Target: Hpt domain-containing protein from Eubacteriales (the sequence may be one domain of it): MTLQECYEKLGGDYGAVSSRLPSEKFIQKYVLKFAEDKTMELLESSFEGGNFDEAFRAAHTIKGMCQNLSFARLEKSSSALTEALRGGRSPEAPELLQRVREDYELTADTIKEYKSGL
Starting binder, the first parent sequence: MLSKEEVEKFIKILERILENSPKLSKPSLKKAAEAALELAKQGNEKADEAFYEFLFKLQFYPDDQ

Co-folded model of the target and the binder:
């Protein structure tokens, strides 16, 4: 699959990222690094362990990476979770974490499929 | 090594941000943007990492001083 097809499948905005970042090679480098990043594991473990300050920082980091890469679908869910963890755990945080998990799995699996065709 | 084309695009993007972003009233963000611009003008291979880190900081602040 192409990088543009990868973006379409994961719900990203290829036009936006192409306008923001200097080349397709640059975009590919950081898209592949996203799939290797361990922040989602940190979010899961910190939330399960009740460390909501750490969970907030992890969700916020995922949001920032999605903003840089224009992963619009995961950006939306991670932004909502970030606000639900700001200053403590709100009641909706478990449901919002599940949405982030689903969007992250789609994103990471799509990137792994893209990588396998390289 | 950054290509000549990549360097030119980095410079253009950074110059646009420096001219037009109200967030660059924060000294730490302005300093990060200027450092990334300097590396890009030098053709420094670290310019891409510096630019990516600057974009990350730019999208995250209002929370940092």

Every structure and every verdict on binding here comes out of a computer model, not a laboratory measurement.

## Trial 1: Phe10 and Phe51

Weaker or stronger: the binder with phenylalanine 10 to tyrosine and phenylalanine 51 to aspartate?

Weaker, by prediction, so the parent sequence stays as it is. Position 10 lies in the binder's first helix and position 51 in its third. Neither the parent nor this candidate has a confidently predicted pose, so there are no contacts to compare. Both mutations add polarity, and aspartate also adds a negative charge where a greasy ring was. That may be the cost, but the two changes can't be separated.

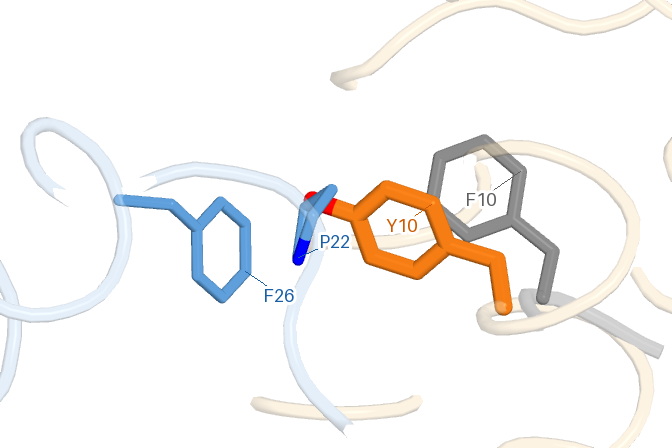
Phenylalanine 10 to tyrosine, with the old side chain gray, the new one orange and target residues Pro22 and Phe26 blue; the old binder is laid onto the new pose. Only one of the repeated predictions is pictured each time, with dashes for its possible hydrogen bonds; the text counts only contacts that most of the models share.

## Trial 2: Gln59

Glutamine 59 to asparagine: good idea or bad idea for binding?

Neither, really; predicted binding holds steady and the parent sequence is kept. This third-helix residue has no reliable placement in the parent. In the candidate, Asn59 is modelled against the target's Gln67 and hydrogen-bonds to its Asn68. The two side chains carry the same amide group and differ only in length, which may be why so little changes.

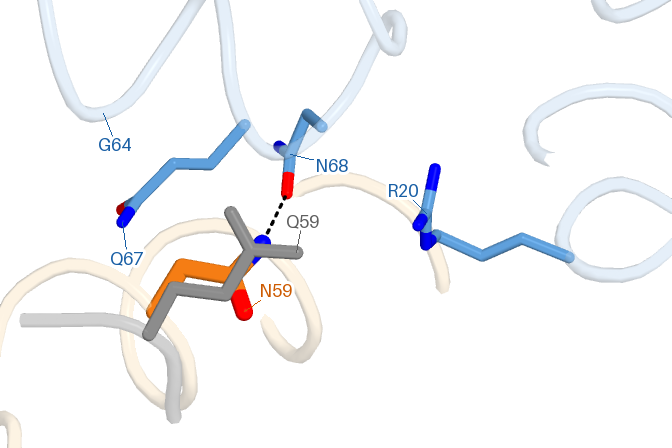
Glutamine 59 to asparagine, shown with target residues Arg20, Gly64, Gln67 and Asn68.

## Trial 3: Asp48 and Leu55

Does the pair aspartate 48 to serine and leucine 55 to methionine make this a weaker binder of the target?

No, predicted binding is unchanged, and the parent sequence carries on. Both positions are in the third helix. The parent offers no trustworthy contacts for them, and in the candidate neither Ser48 nor Met55 holds on to any target residue. Leucine and methionine are both nonpolar and similar in size, so that swap is mild; losing the charge at 48 is a bigger change, yet it doesn't register here.

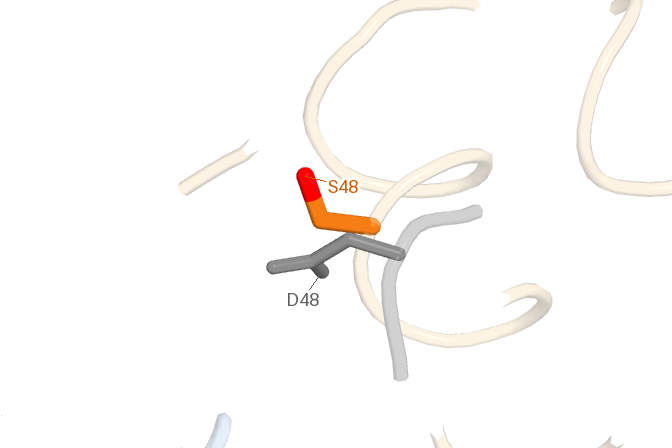
Aspartate 48 to serine, with the old binder laid onto the new pose and no target residue close enough to be drawn.

## Trial 4: Phe10 and Phe56

Weaker or stronger: the binder with phenylalanine 10 to alanine and phenylalanine 56 to leucine?

Weaker, the model expects, and the parent sequence remains. One mutation is in the first helix, the other in the third. With no dependable pose before or after, the contacts explain nothing. Both mutations do remove an aromatic ring and shrink the side chain, so lost nonpolar bulk is a reasonable guess, though not one that can be assigned to either position.

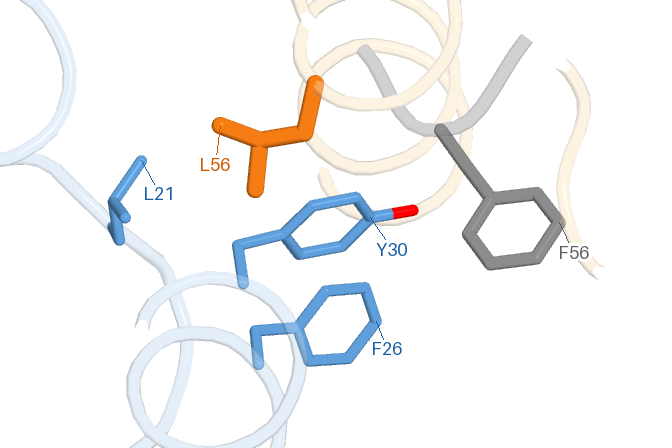
Phenylalanine 56 to leucine, with the old binder laid onto the new pose and target residues Leu21, Phe26 and Tyr30 drawn.

## Trial 5: Ile13 and Phe60

Isoleucine 13 to valine with phenylalanine 60 to asparagine: good idea or bad idea?

Neither; the candidate is predicted to bind about as well as the parent sequence, which stays in place. Position 13 is in the first helix, position 60 in the third. Valine is only slightly smaller than isoleucine, but asparagine trades a large nonpolar ring for a small polar group. That this second change goes unnoticed is hard to interpret, because neither version has a confident pose.

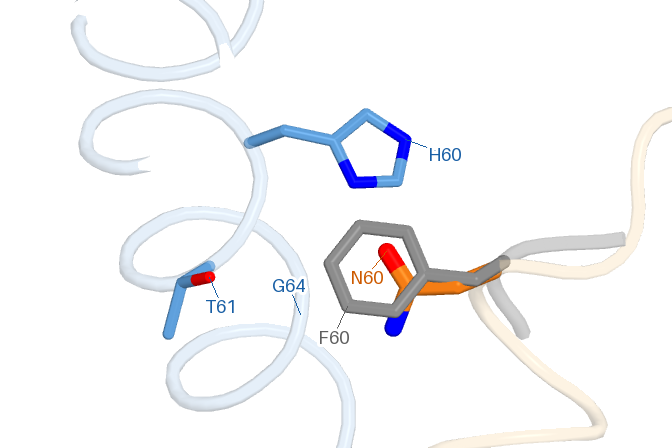
Phenylalanine 60 to asparagine, shown with target residues His60, Thr61 and Gly64.

## Trial 6: Arg16 and Tyr52

Does combining arginine 16 to glycine with tyrosine 52 to methionine make a weaker binder?

No, the prediction barely moves, and the parent sequence is retained. Arg16 belongs to the first helix and Tyr52 to the third. The candidate gives up a positive charge at one and an aromatic ring at the other. Neither side chain is confidently placed in either version, so the contacts can't say why this costs nothing.

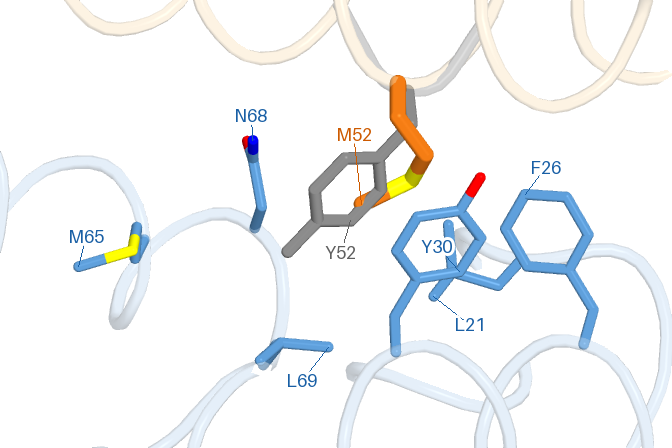
Tyrosine 52 to methionine, shown with target residues Leu21, Phe26, Tyr30, Met65, Asn68 and Leu69.

## Trial 7: Lys9 and Tyr52

Weaker or stronger: the binder with lysine 9 to serine and tyrosine 52 to isoleucine?

Neither, according to the model, so the parent sequence is unchanged. In the candidate, first-helix Ser9 sits against the target's Pro22, and third-helix Ile52 nestles among the target's Phe26, Lys29, Tyr30 and Lys33. The parent has no reliable contacts to set beside these. Nonpolar isoleucine suits a surface with two aromatic rings, but plausible contacts alone don't lift the prediction.

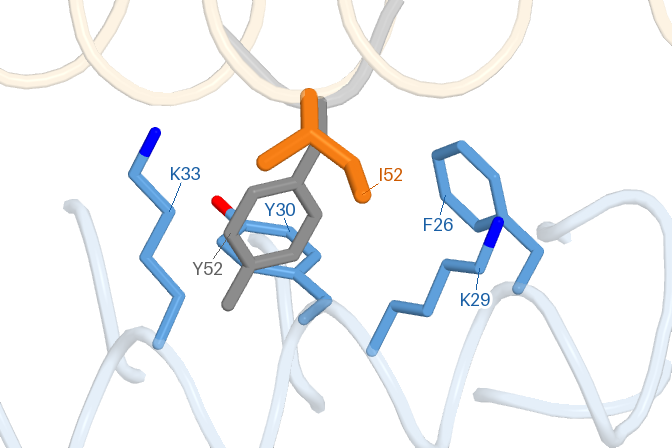
Tyrosine 52 to isoleucine, with the old binder laid onto the new pose and target residues Phe26, Lys29, Tyr30 and Lys33 drawn.

## Trial 8: Lys9 and Phe10

Lysine 9 to arginine plus phenylalanine 10 to leucine: good idea or bad idea for binding?

Good idea; predicted affinity rises, and both mutations pass into the parent sequence. These neighbors sit in the first helix. Arg9 now lies against the target's Pro22 and its side chain hydrogen-bonds to that residue's backbone, while Leu10 only brushes Pro22. Arginine keeps lysine's positive charge and offers more ways to hydrogen-bond, which may help. Still, the pair is tested together, so the credit is shared.

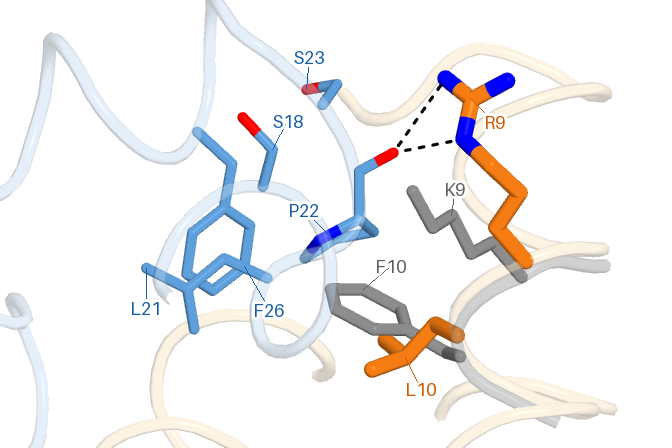
Lysine 9 to arginine and phenylalanine 10 to leucine, shown with target residues Ser18, Leu21, Pro22, Ser23 and Phe26.

## Trial 9: Phe51 and Phe60

Does changing phenylalanine 51 to tyrosine and phenylalanine 60 to asparagine make this a weaker binder?

Yes, much weaker by prediction, and the parent sequence is kept. In the parent, these third-helix rings rest on the target: Phe51 on Phe26, Phe60 on His60. In the candidate neither position has a confident placement. Both mutations bring polarity to places that had been making nonpolar contact, a likely source of trouble, although the share owed to each is unknown.

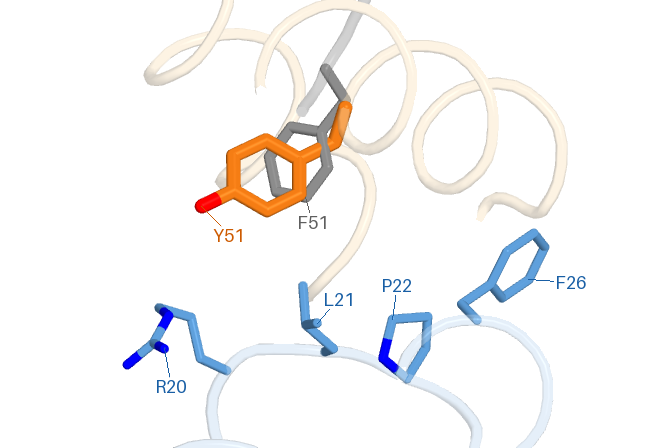
Phenylalanine 51 to tyrosine, shown with target residues Arg20, Leu21, Pro22 and Phe26.

## Trial 10: Ile13 and Asp48

Weaker or stronger: the binder with isoleucine 13 to tryptophan and aspartate 48 to isoleucine?

Far weaker, the model predicts, so neither mutation is carried forward. In the parent, first-helix Ile13 touches the target's Pro22. Third-helix Asp48 does more: it lies against Phe26, forms a salt bridge with Lys29 and hydrogen-bonds to Tyr30. The candidate has no confident contacts at either position. Isoleucine has no charge with which to answer Lys29, and tryptophan is much bulkier than isoleucine; either could contribute.

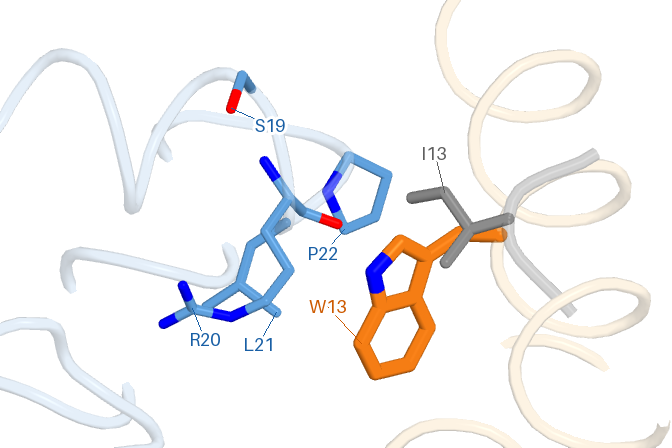
Isoleucine 13 to tryptophan, shown with target residues Ser19, Arg20, Leu21 and Pro22.

## Trial 11: Asp63

Aspartate 63 to asparagine: good idea or bad idea?

Neither; predicted binding stays level, and the parent sequence keeps its aspartate. Asp63 is in the loop after the third helix, where it makes only glancing contact with the target's His60, Lys63 and Arg86. Asn63 makes no lasting contact. The swap removes a negative charge near positive residues, but the original touches are probably too slight for that to matter much.

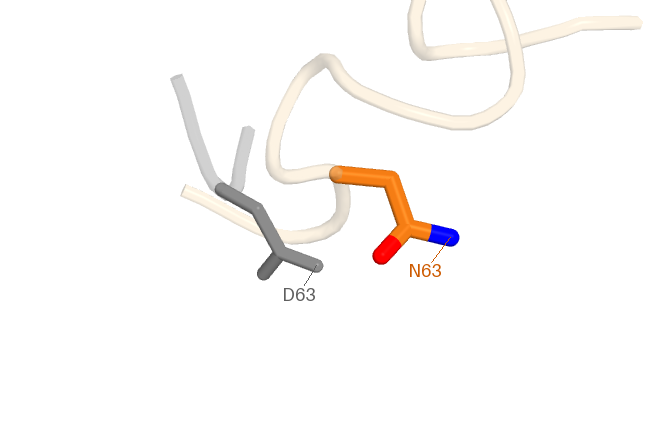
Aspartate 63 to asparagine, with the old binder laid onto the new pose and no target residue close enough to be drawn.

## Trial 12: Lys23 and Asp63

Does lysine 23 to alanine, together with aspartate 63 to asparagine, make a weaker binder?

No, a stronger one by prediction, and both mutations join the parent sequence. Lys23 is in a loop and touches nothing on the target, before or after. Asn63 again loses the faint contacts of Asp63, while the neighboring Asp64 gains a salt bridge with the target's Arg86. Since asparagine 63 alone makes no difference, the gain points to alanine 23 or to the combination, but the contacts don't show how.

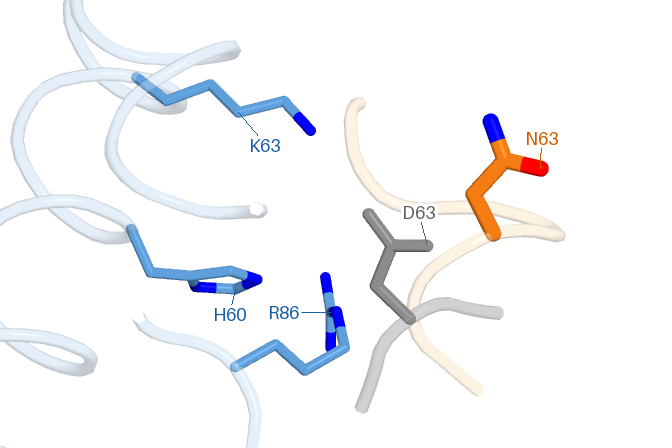
Aspartate 63 to asparagine, shown with target residues His60, Lys63 and Arg86.

## Trial 13: Val7 and Phe56

Weaker or stronger: the binder with valine 7 to serine and phenylalanine 56 to serine?

Far weaker, in the model's view, and the parent sequence stands. First-helix Val7 has no steady contact in either version. Third-helix Phe56 rests on the target's Thr61, Gly64 and Met65 in the parent, and its backbone hydrogen-bonds to Asn68. Ser56 keeps only a hydrogen bond to Asn68. Serine is too small and polar to replace the ring's nonpolar surface, a probable part of the loss, though valine 7 changes too.

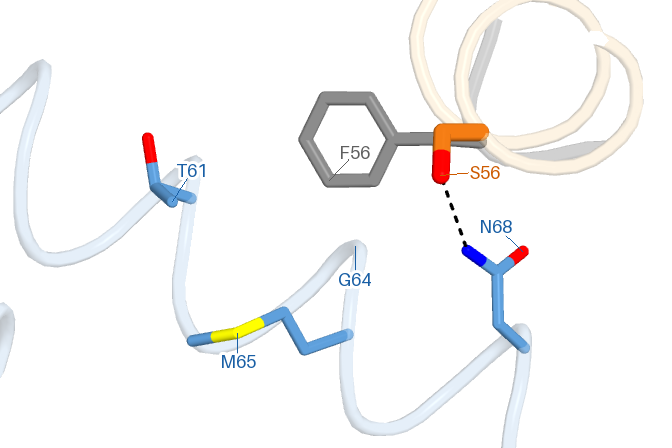
Phenylalanine 56 to serine, shown with target residues Thr61, Gly64, Met65 and Asn68.

## Trial 14: Asn44

Asparagine 44 to aspartate: good idea or bad idea for binding?

Good idea; predicted affinity rises sharply, and aspartate 44 enters the parent sequence. This loop residue touches no target residue before or after, yet the whole pose shifts. Binder residues Leu2 and Leu10 settle on the target's Pro22, and Arg9 hydrogen-bonds to the backbone of Ser18. In exchange, Glu6 loses a hydrogen bond to Ser23 and Asp48 its salt bridge with Lys29. The mutation adds a negative charge, but the contacts don't reveal why that helps.

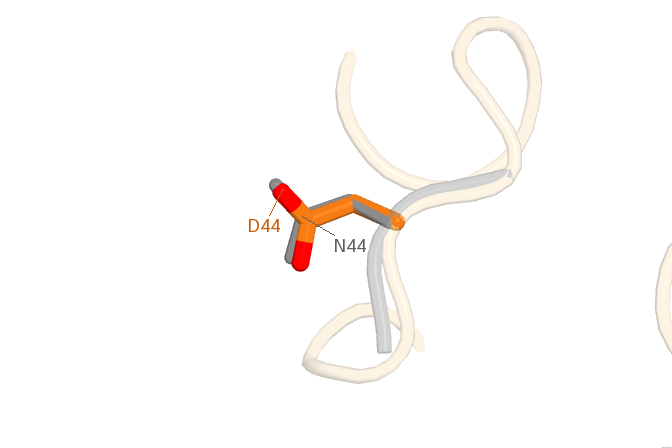
Asparagine 44 to aspartate, with the old binder laid onto the new pose and no target residue close enough to be drawn.

## Trial 15: Tyr52 and Gln59

Does tyrosine 52 to methionine with glutamine 59 to threonine make this a weaker binder of the target?

Yes, far weaker by prediction, so the parent sequence is retained. Tyr52 sits against the target's Phe26, Tyr30 and Lys33; Met52 keeps the first two, adds Leu21 and loses Lys33. Gln59 lies on Thr61, Gly64 and Met65, whereas Thr59 meets Gln67 and hydrogen-bonds to Asn68. The pose moves as well, and Leu10 and Ile13 lose contacts. Methionine lacks tyrosine's ring and threonine is shorter than glutamine, so either may contribute.

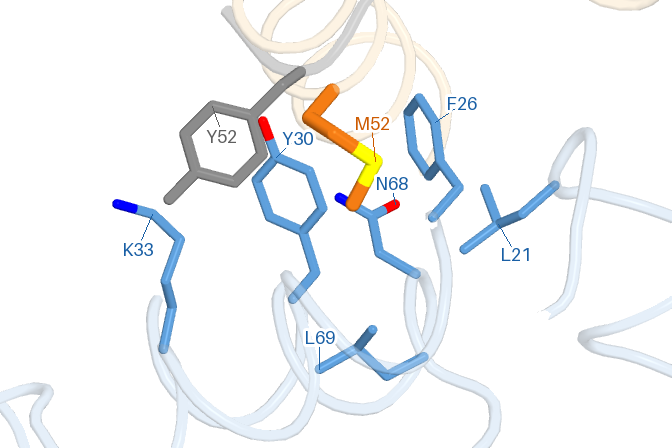
Tyrosine 52 to methionine, shown with target residues Leu21, Phe26, Tyr30, Lys33, Asn68 and Leu69.

## Trial 16: Phe51 and Asp64

Weaker or stronger: the binder with phenylalanine 51 to tyrosine and aspartate 64 to serine?

Far weaker, the prediction says, and the parent sequence is unchanged. Phe51 covers the target's Leu21, Pro22 and Phe26; Tyr51 keeps only Phe26 and hydrogen-bonds to the backbone of Arg20. Loop residue Asp64 hydrogen-bonds to His60 and forms salt bridges with Lys63 and Arg86, despite lying near the like-charged Glu83. Ser64 holds nothing. Uncharged serine can't replace those salt bridges, a likely cost, but the share due to tyrosine 51 is unresolved.

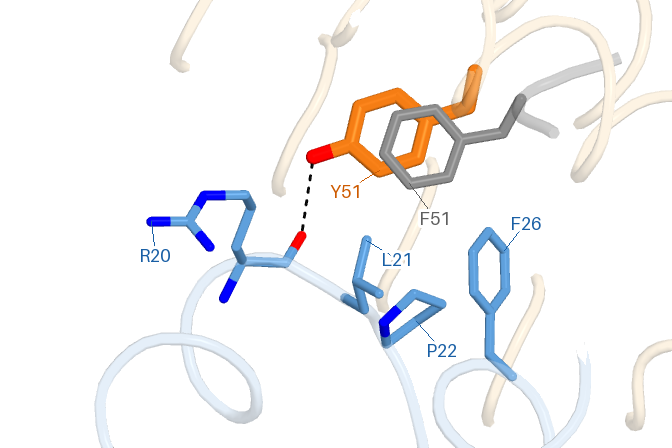
Phenylalanine 51 to tyrosine, shown with target residues Arg20, Leu21, Pro22 and Phe26.

## Trial 17: Phe56

Phenylalanine 56 to serine, on its own: good idea or bad idea?

Bad idea; predicted binding drops steeply, and the parent sequence keeps its phenylalanine. Here the cause is isolated to one position, yet Phe56 has no steady target contact in this parent, and Ser56 even gains a hydrogen bond to the target's Asn68. The pose shifts, with Leu2 and Leu10 leaving Pro22. Losing a large nonpolar side chain is evidently costly in the model, but direct contacts don't explain why.

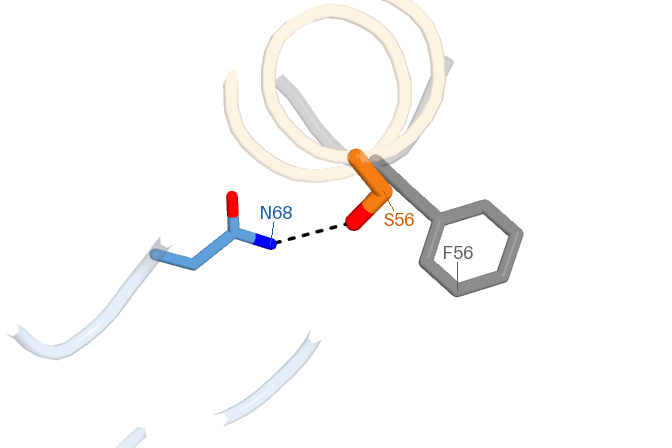
Phenylalanine 56 to serine, with the old binder laid onto the new pose and target residue Asn68 drawn.

## What this target wants from a binder

The best design overall is the candidate from trial 14, which carries arginine 9, leucine 10, alanine 23, aspartate 44 and asparagine 63. It is predicted to bind far better than the starting binder, in a confident pose.

Final binder: MLSKEEVERLIKILERILENSPALSKPSLKKAAEAALELAKQGDEKADEAFYEFLFKLQFYPNDQ

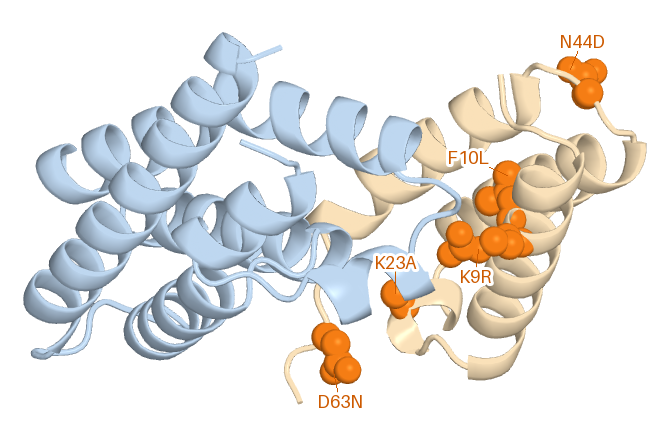
The whole final complex, with the target pale blue, the binder pale orange and the side chains that differ from the start as orange spheres.

The predictions favor a nonpolar core on the binder's third helix. Phe51 covers the target's Leu21, Pro22 and Phe26, Leu55 and Tyr52 meet Phe26 and Tyr30, and Phe60 reaches Thr61. Aspartate or tyrosine at 51 always accompanies a predicted loss, though always beside another mutation. Phe56 has the clearest case for staying, since serine there is costly even alone; why is still open. Tyr52 and Gln59 are best left as they are in the final pose, although changes at either look harmless in the starting design, where no pose is confident.

On the first helix, arginine 9 suits the exposed backbone of the target's Ser18 and Leu21, and modest nonpolar side chains at 10 and 13 suit Pro22, Arg20 and Leu21. Tryptophan at 13 looks risky, but is tested only alongside the loss of Asp48.

At the far end, a negative charge at 64 suits the target's Lys63 and Arg86, while position 63 tolerates losing its charge. Finally, positions 23 and 44 are a reminder that residues touching nothing can still matter: aspartate 44 alone brings a large predicted gain. The predictions favor keeping the nonpolar core and the charge at 64, and testing mutations singly wherever credit is still shared.